Editing a nanobody against a DUF6922 protein

The surface this nanobody covered was a largely hydrophobic patch of short helices and loops, with charged side chains around its rim. It belonged to a DUF6922 domain-containing protein from Myroides marinus, and the sequence used may be just one domain.

Target: MNITSLNLAEMPRVFFWDVDIESLDLKRDYFFIISRILSFTTVEFLCNNIDIIRTQFDMQIIQQVLENTSEIISEDIYKLMSETYDIPNYSHCVNIPV

Starting nanobody: QVQLVESGGGLVQPGGRLRLSCAASGFTSSILLMQWYRQSPGTERELVAAINVNSGKTDYGDSVKGRFTISRDNAKTTVYLEMNSLKPEDTATYYCSALDLFDEYWGRGTQVTVSS

In silico complex, binder last:
Amino acid sequence: MNITSLNLAEMPRVFFWDVDIESLDLKRDYFFIISRILSFTTVEFLCNNIDIIRTQFDMQIIQQVLENTSEIISEDIYKLMSETYDIPNYSHCVNIPV
Amino acid sequence: QVQLVESGGGLVQPGGRLRLSCAASGFTSSILLMQWYRQSPGTERELVAAINVNSGKTDYGDSVKGRFTISRDNAKTTVYLEMNSLKPEDTATYYCSALDLFDEYWGRGTQVTVSS
């Protein structure tokens, strides 16, 4: 379930189920893209791929999205991003199958 | 093996109502989105409704907004489509679809016919 880079065409289709993926641009549409990742992701996917996401987007941008998104994000994902984001592989990611 | 089984279709008069069900079984990964699509002969498949399984957020096609309601059971394994104020234009085969993280699954469909 690991991605090797943030390539939108390789991202889970469910994140962008209702749009043409080729019409999205990471720089222009980052707010929408991050919102959708956080809205649909599993804890397992997020933990396995958080470093790639952090490499692409600053923590300040991710925090902006968390504070302002109109998407519904589950409590587990909010907690993971809010409490453990500065420490990769924190306890919330322990024992997740790869 | 993964299965999506639709039920609840049939013949109904204009202005009537129906409730479709889609039961999901055999999934080894979490279902993240469930959808209803419909298709009439000679047309492209059309989105009817979608629900984010975990958050409960819903989306609807413009032609059914306000008349149809998608919902799910507490176990998150069955999704429903409540269809009210049915019109002849709603006549179609209705398909259930489920997406997990990487894959898309489809049911065989159930026929809805709205005729006087």
């Amino acid at each position: 379930m690991n991605i090797t880079s943030l390539n939108l065409a390789e991202m889970p289709r469910v994140f962008f189920w209702d749009v043409d993926i080729e019409s999205l641009d990471l720089k222009r549409d980052y707010f929408f893209i991050i919102s959708r990742i956080l809205s649909f992701t599993t804890v397992e996917f997020l933990c396995n791929n958080i470093d790639i996401i952090r490499t692409q987007f600053d923590m300040q941008i991710i925090q902006q999205v968390l504070e302002n998104t109109s998407e519904i994000i589950s409590e587990d994902i909010y907690k993971l991003m809010s409490e453990t984001y500065d420490i990769p592989n924190y306890s919330h990611c322990v024992n997740i199958p790869v | 093996q993964v299965q999506l089984v639709e039920s609840g279709g049939g013949l109904v008069q204009p202005g009537g109502r129906l409730r479709l069900s889609c039961a999901a079984s055999g999934f080894t990964s979490s279902i993240l989105l469930m959808q209803w699509y419909r298709q009439s002969p000679g047309t492209e498949r059309e989105l009817v409704a979608a629900i984010n399984v975990n958050s409960g957020k819903t989306d609807y096609g413009d032609s059914v907004k306000g008349r149809f309601t998608i919902s799910r059971d507490n176990a998150k394994t069955t999704v429903y489509l409540e269809m009210n104020s049915l019109k002849p234009e709603d006549t179609a085969t209705y398909y259930c679809s489920a997406l997990d993280l990487f894959d898309e699954y489809w049911g065989r469909g159930t026929q809805v016919t709205v005729s006087s």

All structures and binding effects here were model predictions, and experiments might show something different. Numbering runs sequentially along each chain, without an antibody scheme. Each mutant was built on the running best, initially the starting nanobody, and compared with it.

L33V shortened the binder's Leu33, a CDR1 residue resting against the target's Val14, Trp17 and Phe40. Compared with the running best, it was predicted to preserve affinity, and it was not kept. Valine reached the same residues, so a smaller branched side chain seemed adequate. Elsewhere, new contacts such as a hydrogen bond from binder Tyr37 to target Arg13 brought no net gain.

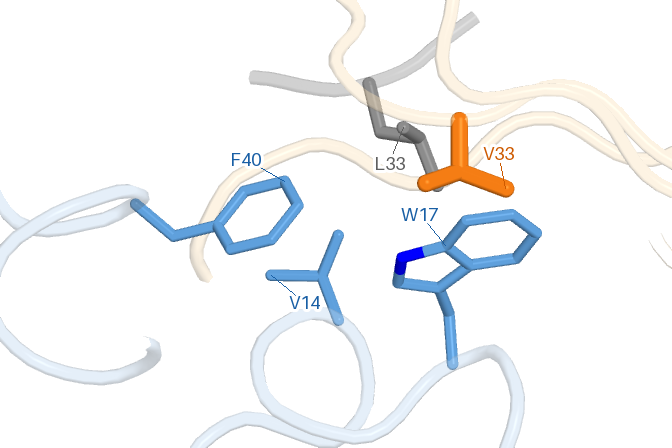
L33V beside Val14, Trp17 and Phe40, with the old side chain gray, the new one orange and target residues blue. The close-ups each come from a single predicted structure, whose polar contacts are dashed; only those that persist from model to model count as bonds in the text.

L33F put an aromatic ring in place of the same leucine, among the target's Val14, Trp17 and Phe40. The change badly hurt predicted binding. The mutant had no reliable bound arrangement, perhaps because a space that accepted leucine or valine was too tight for a ring.

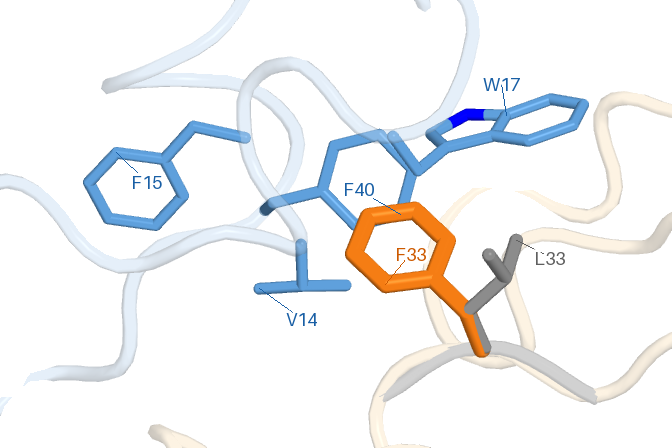
L33F laid onto the earlier design's pose, with target Val14, Phe15, Trp17 and Phe40.

K57R replaced the binder's CDR2 lysine, which formed a salt bridge with Glu71 and leaned on Ile72 in a target loop. Following this edit, the complex showed improved binding in the model, and the mutant became the running best. Arginine kept the salt bridge but gave up Ile72. Its broad guanidinium group may have paired better with the carboxylate.

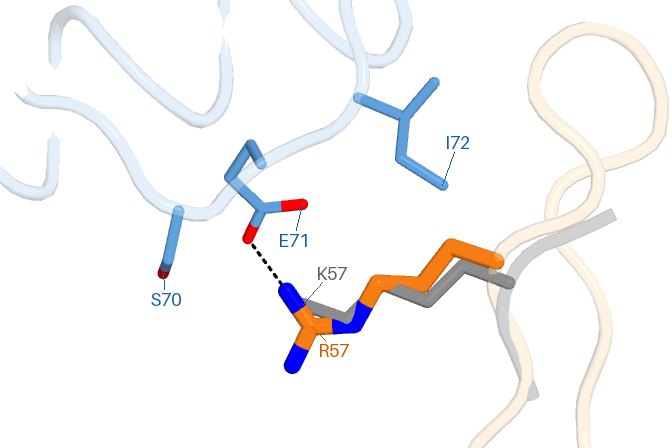
K57R near target Ser70, Glu71 and Ile72.

R57I exchanged that arginine, the partner of the target's Glu71, for a branched hydrocarbon. The binder was now expected to bind less readily. Isoleucine touched the target's Ile72 but could form no salt bridge, suggesting that charge mattered more here than packing.

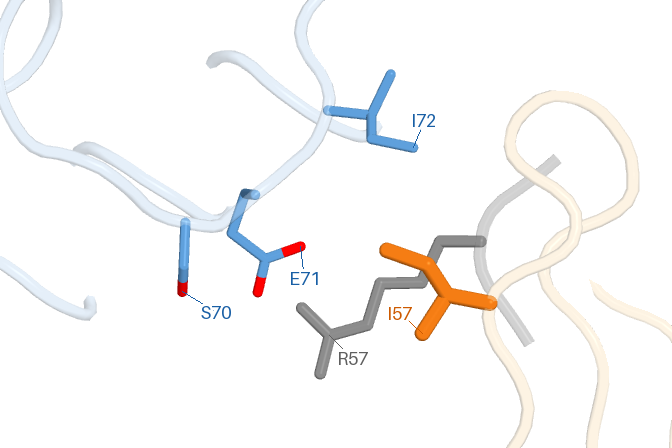
R57I with target Ser70, Glu71 and Ile72.

L33F+N52F combined the ring in Leu33's hydrophobic seat with another at CDR2's Asn52, which had hydrogen-bonded to the target's Ser39 and touched Phe40. After these edits, predicted affinity was much lower. No dependable placement emerged, and since L33F had done the same alone, the pair said little about Phe52.

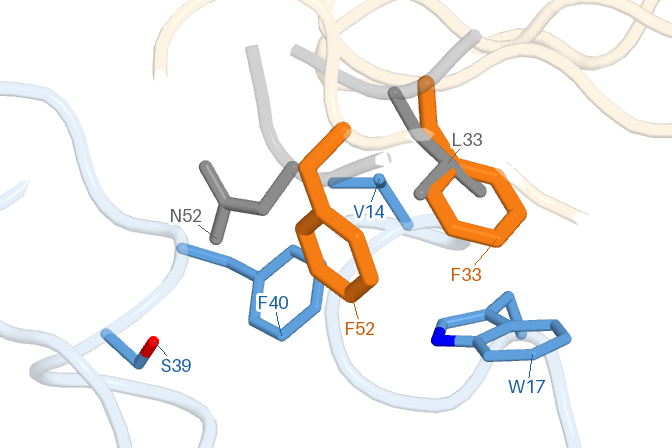
L33F+N52F with target Val14, Trp17, Ser39 and Phe40.

L33F+L99R paired the same ring with a positive charge at Leu99, a CDR3 residue lying against the target's Val14. Relative to the running best, it was predicted to reduce affinity sharply. The binding geometry was again uncertain. Arginine evidently did not rescue Phe33, but its own effect could not be separated.

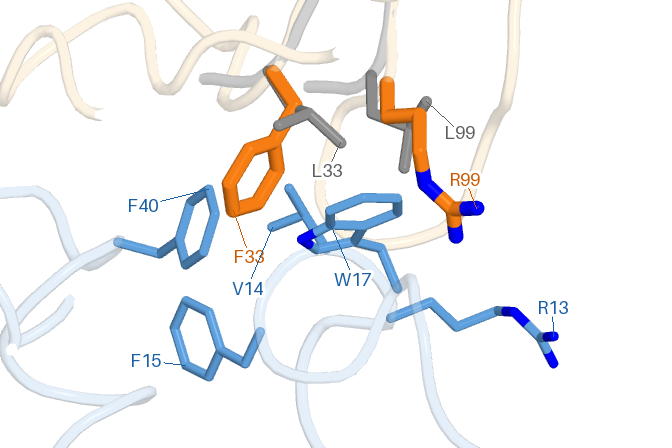
L33F+L99R laid onto the earlier design's pose, with target Arg13, Val14, Phe15, Trp17 and Phe40.

D59R reversed the charge of CDR2's Asp59, which sat against the target's Trp17. The change hurt modelled binding. Arginine retained Trp17 and made a salt bridge with the target's Asp18, while binder Arg57 gained a hydrogen bond to the backbone of target Ser70. However, the new charge also lay near the target's Arg36, and repulsion may have outweighed those gains.

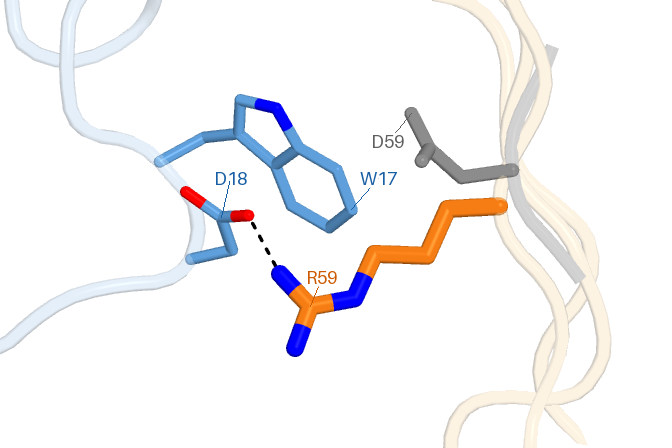
D59R beside target Trp17 and Asp18.

L32M swapped CDR1's Leu32, which touched the target's Val14, for an unbranched side chain. Following the edit, the complex showed impaired predicted binding. Methionine still touched Val14, so the contacts did not explain the loss.

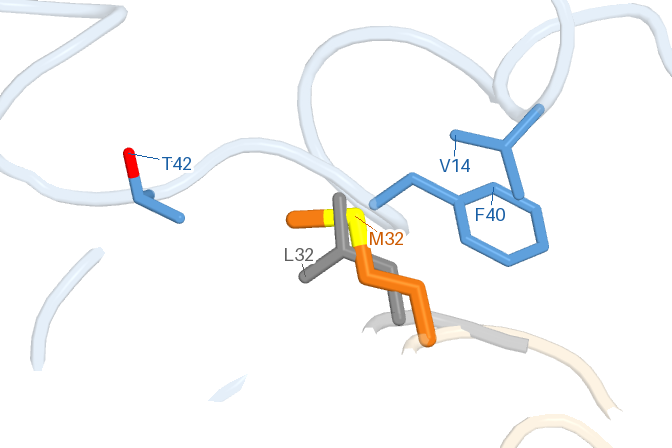
L32M with target Val14, Phe40 and Thr42.

L32S+L101M changed both that neighbor of Val14 and CDR3's Leu101, which nestled against the target's Pro12, Phe15 and Phe45. With both edits, the binder was predicted to bind far less readily. It could not be placed with confidence. Losing both leucines may have loosened the hydrophobic fit, though neither edit could be blamed individually.

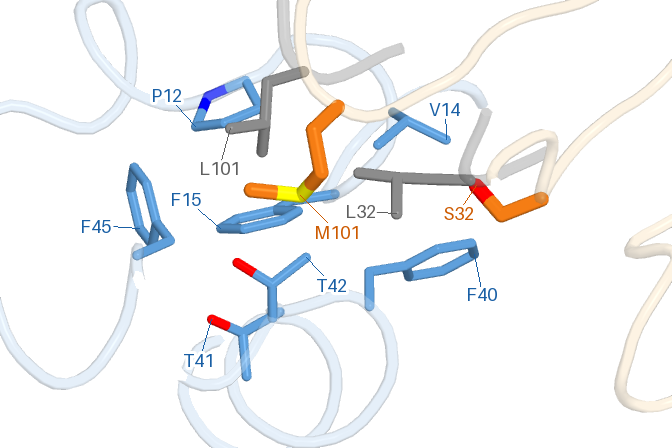
L32S+L101M with target Pro12, Val14, Phe15, Phe40, Thr41, Thr42 and Phe45.

R57L put leucine in place of the arginine paired with the target's Glu71. Afterward, computed affinity was lower. Leucine only grazed Glu71, and the binder's Phe102 lost touch with target Pro12. As with isoleucine, the missing salt bridge was the likely cost.

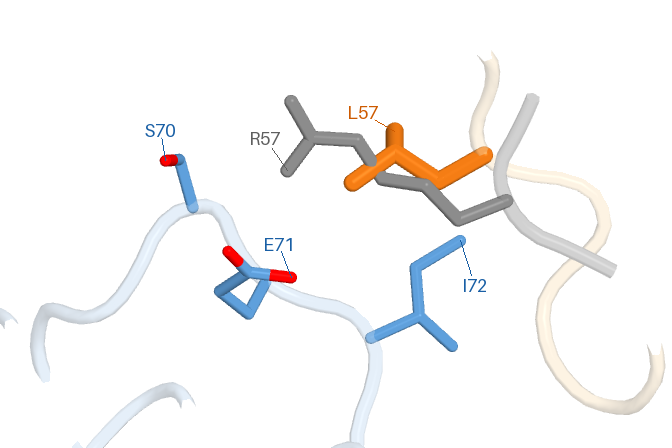
R57L near target Ser70, Glu71 and Ile72.

D59F gave the binder an aromatic ring where Asp59 met the target's Trp17. Compared with the running best, it was predicted to enhance affinity, and it was carried forward alongside K57R. Phenylalanine lay against both Trp17 and Phe40, an aromatic surface that probably suited a neutral ring better than either charge. Binder Leu101 also gained a backbone hydrogen bond with target Arg13, while binder Asn52 lost its bond to the Ser39 side chain.

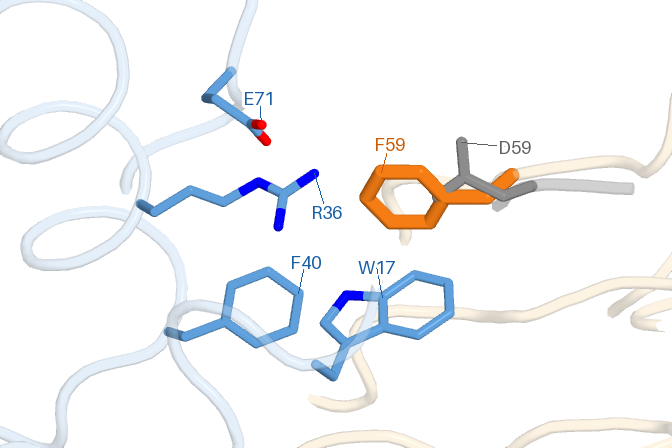
D59F with target Trp17, Arg36, Phe40 and Glu71.

L99M+F102E altered CDR3 at Leu99, which touched the target's Val14, and Phe102, which touched Pro12. The change helped predicted binding, and both edits joined the running best. Methionine stretched across Arg13, Val14 and Trp17, whereas glutamate merely brushed the target's Met1. Binder Leu33 regained contact with Val14, and Leu101's backbone bond disappeared. Methionine's wider reach was a plausible cause, but neither edit was tested alone.

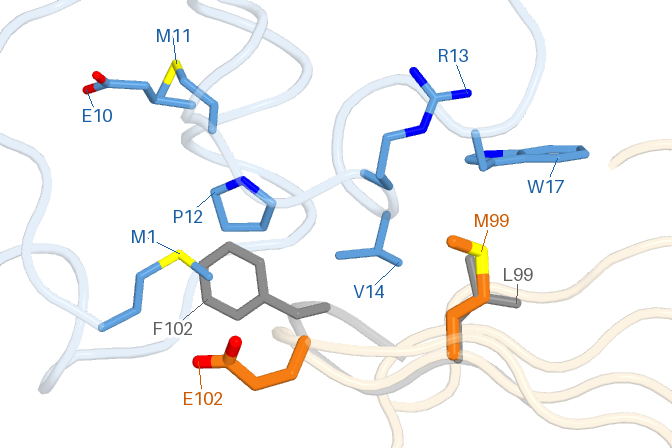
L99M+F102E with target Met1, Glu10, Met11, Pro12, Arg13, Val14 and Trp17.

L32W placed a bulky indole where the binder's Leu32 met the target's Val14. Following this edit, the complex showed severely impaired binding in the model. Tryptophan reached Val14, Phe15, Phe40, Thr41 and Thr42, but binder Leu101 came away from Phe15 and Phe45, despite gaining backbone hydrogen bonds to Arg13 and Val14. The ring seemed to win its contacts by displacing a well-seated neighbor.

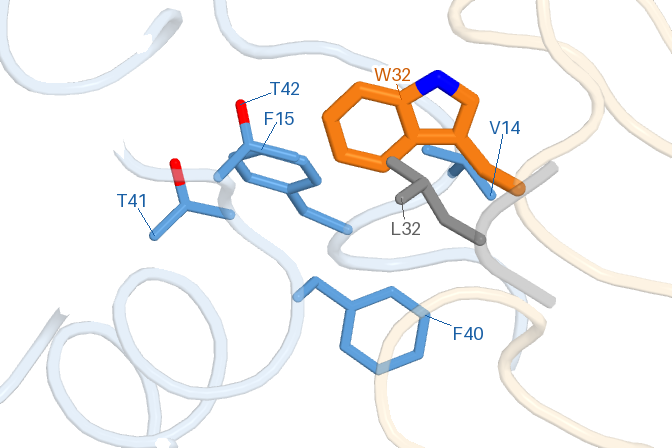
L32W among target Val14, Phe15, Phe40, Thr41 and Thr42.

N52Q+S55L enlarged CDR2's Asn52, which now hydrogen-bonded to the target's Ser39 backbone and touched Phe40, and Ser55, which touched Ile72. The binder was expected to bind about as before, so the pair was not kept. Glutamine added a bond to the Ser39 side chain, Leu55 extended to target Ser74, and binder Leu101 picked up target Thr42. Why these additions brought no benefit was unclear.

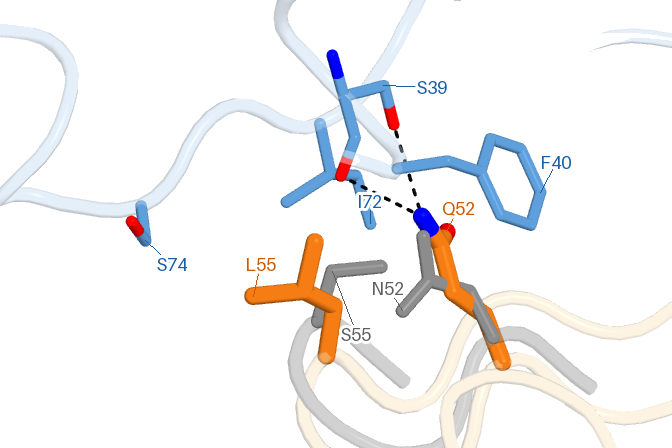
N52Q+S55L with target Ser39, Phe40, Ile72 and Ser74.

L32K introduced a long, charged side chain where the binder's Leu32 rested on the target's Val14. After the edit, predicted affinity was lower. Lysine kept Val14, reached Phe40 and hydrogen-bonded to the backbone of Phe40 and Thr41. Meanwhile, binder Phe59 lost Phe40 and Leu101 lost Phe45. Together with the other substitutions here, this suggested that leucine's compact, branched shape best fitted among its neighbors.

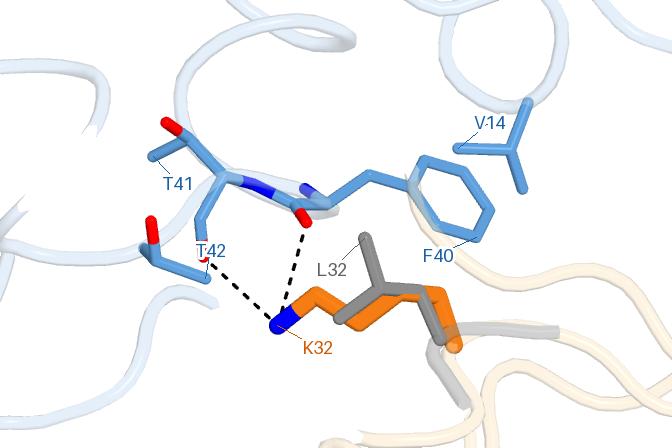
L32K with target Val14, Phe40, Thr41 and Thr42.

S29G removed the side chain of CDR1's Ser29, which had no consistent contact with the target. Against the running best, it was predicted to preserve affinity, and it was not kept. Glycine made no lasting contact either, as expected for a position outside the interface.

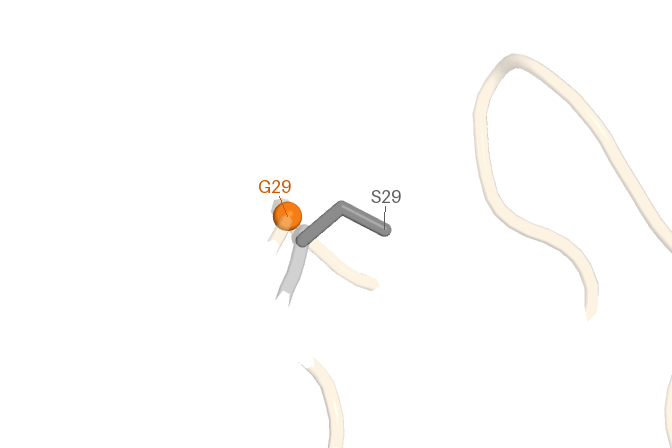
S29G, with no target residue near enough to draw.

The overall best design was K57R+D59F+L99M+F102E. It had a confidently modelled interface and was predicted to bind far better than the starting nanobody.

Final nanobody: QVQLVESGGGLVQPGGRLRLSCAASGFTSSILLMQWYRQSPGTERELVAAINVNSGRTFYGDSVKGRFTISRDNAKTTVYLEMNSLKPEDTATYYCSAMDLEDEYWGRGTQVTVSS

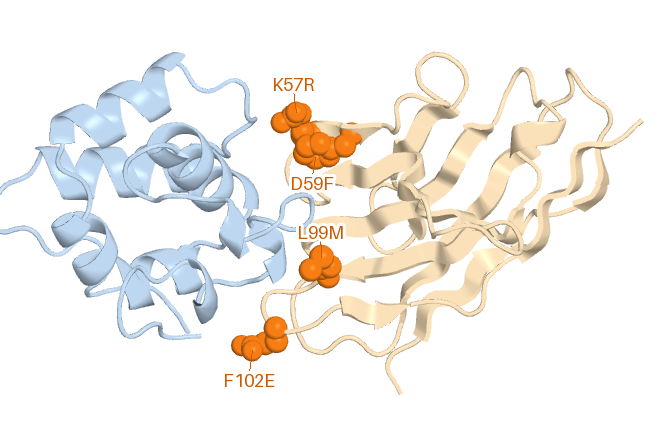
The whole final complex, with the target pale blue, the binder pale orange and side chains that differ from the start as orange spheres.

The predictions favored a snug hydrophobic cover over the target's Val14, Trp17 and Phe40. On the binder, that meant leucine at 32, leucine or valine at 33, and phenylalanine at 59, with Leu47 and Ala50 also against Trp17. Met99 spanned target Arg13, Val14 and Trp17, though it was only tested with Glu102, and Leu101 sat against Pro12, Phe15 and Phe45. At the rim, they favored a positive charge at binder position 57, preferably arginine, facing Glu71, while positions 52 and 55 tolerated a joint enlargement near Ser39 and Ile72.

They argued against large rings at binder positions 32 and 33, long flexible side chains at 32, hydrocarbons at 57, and a positive charge at 59 near the target's Arg36. Extra contacts did not improve predicted binding when they came at the expense of Leu101's hydrophobic packing.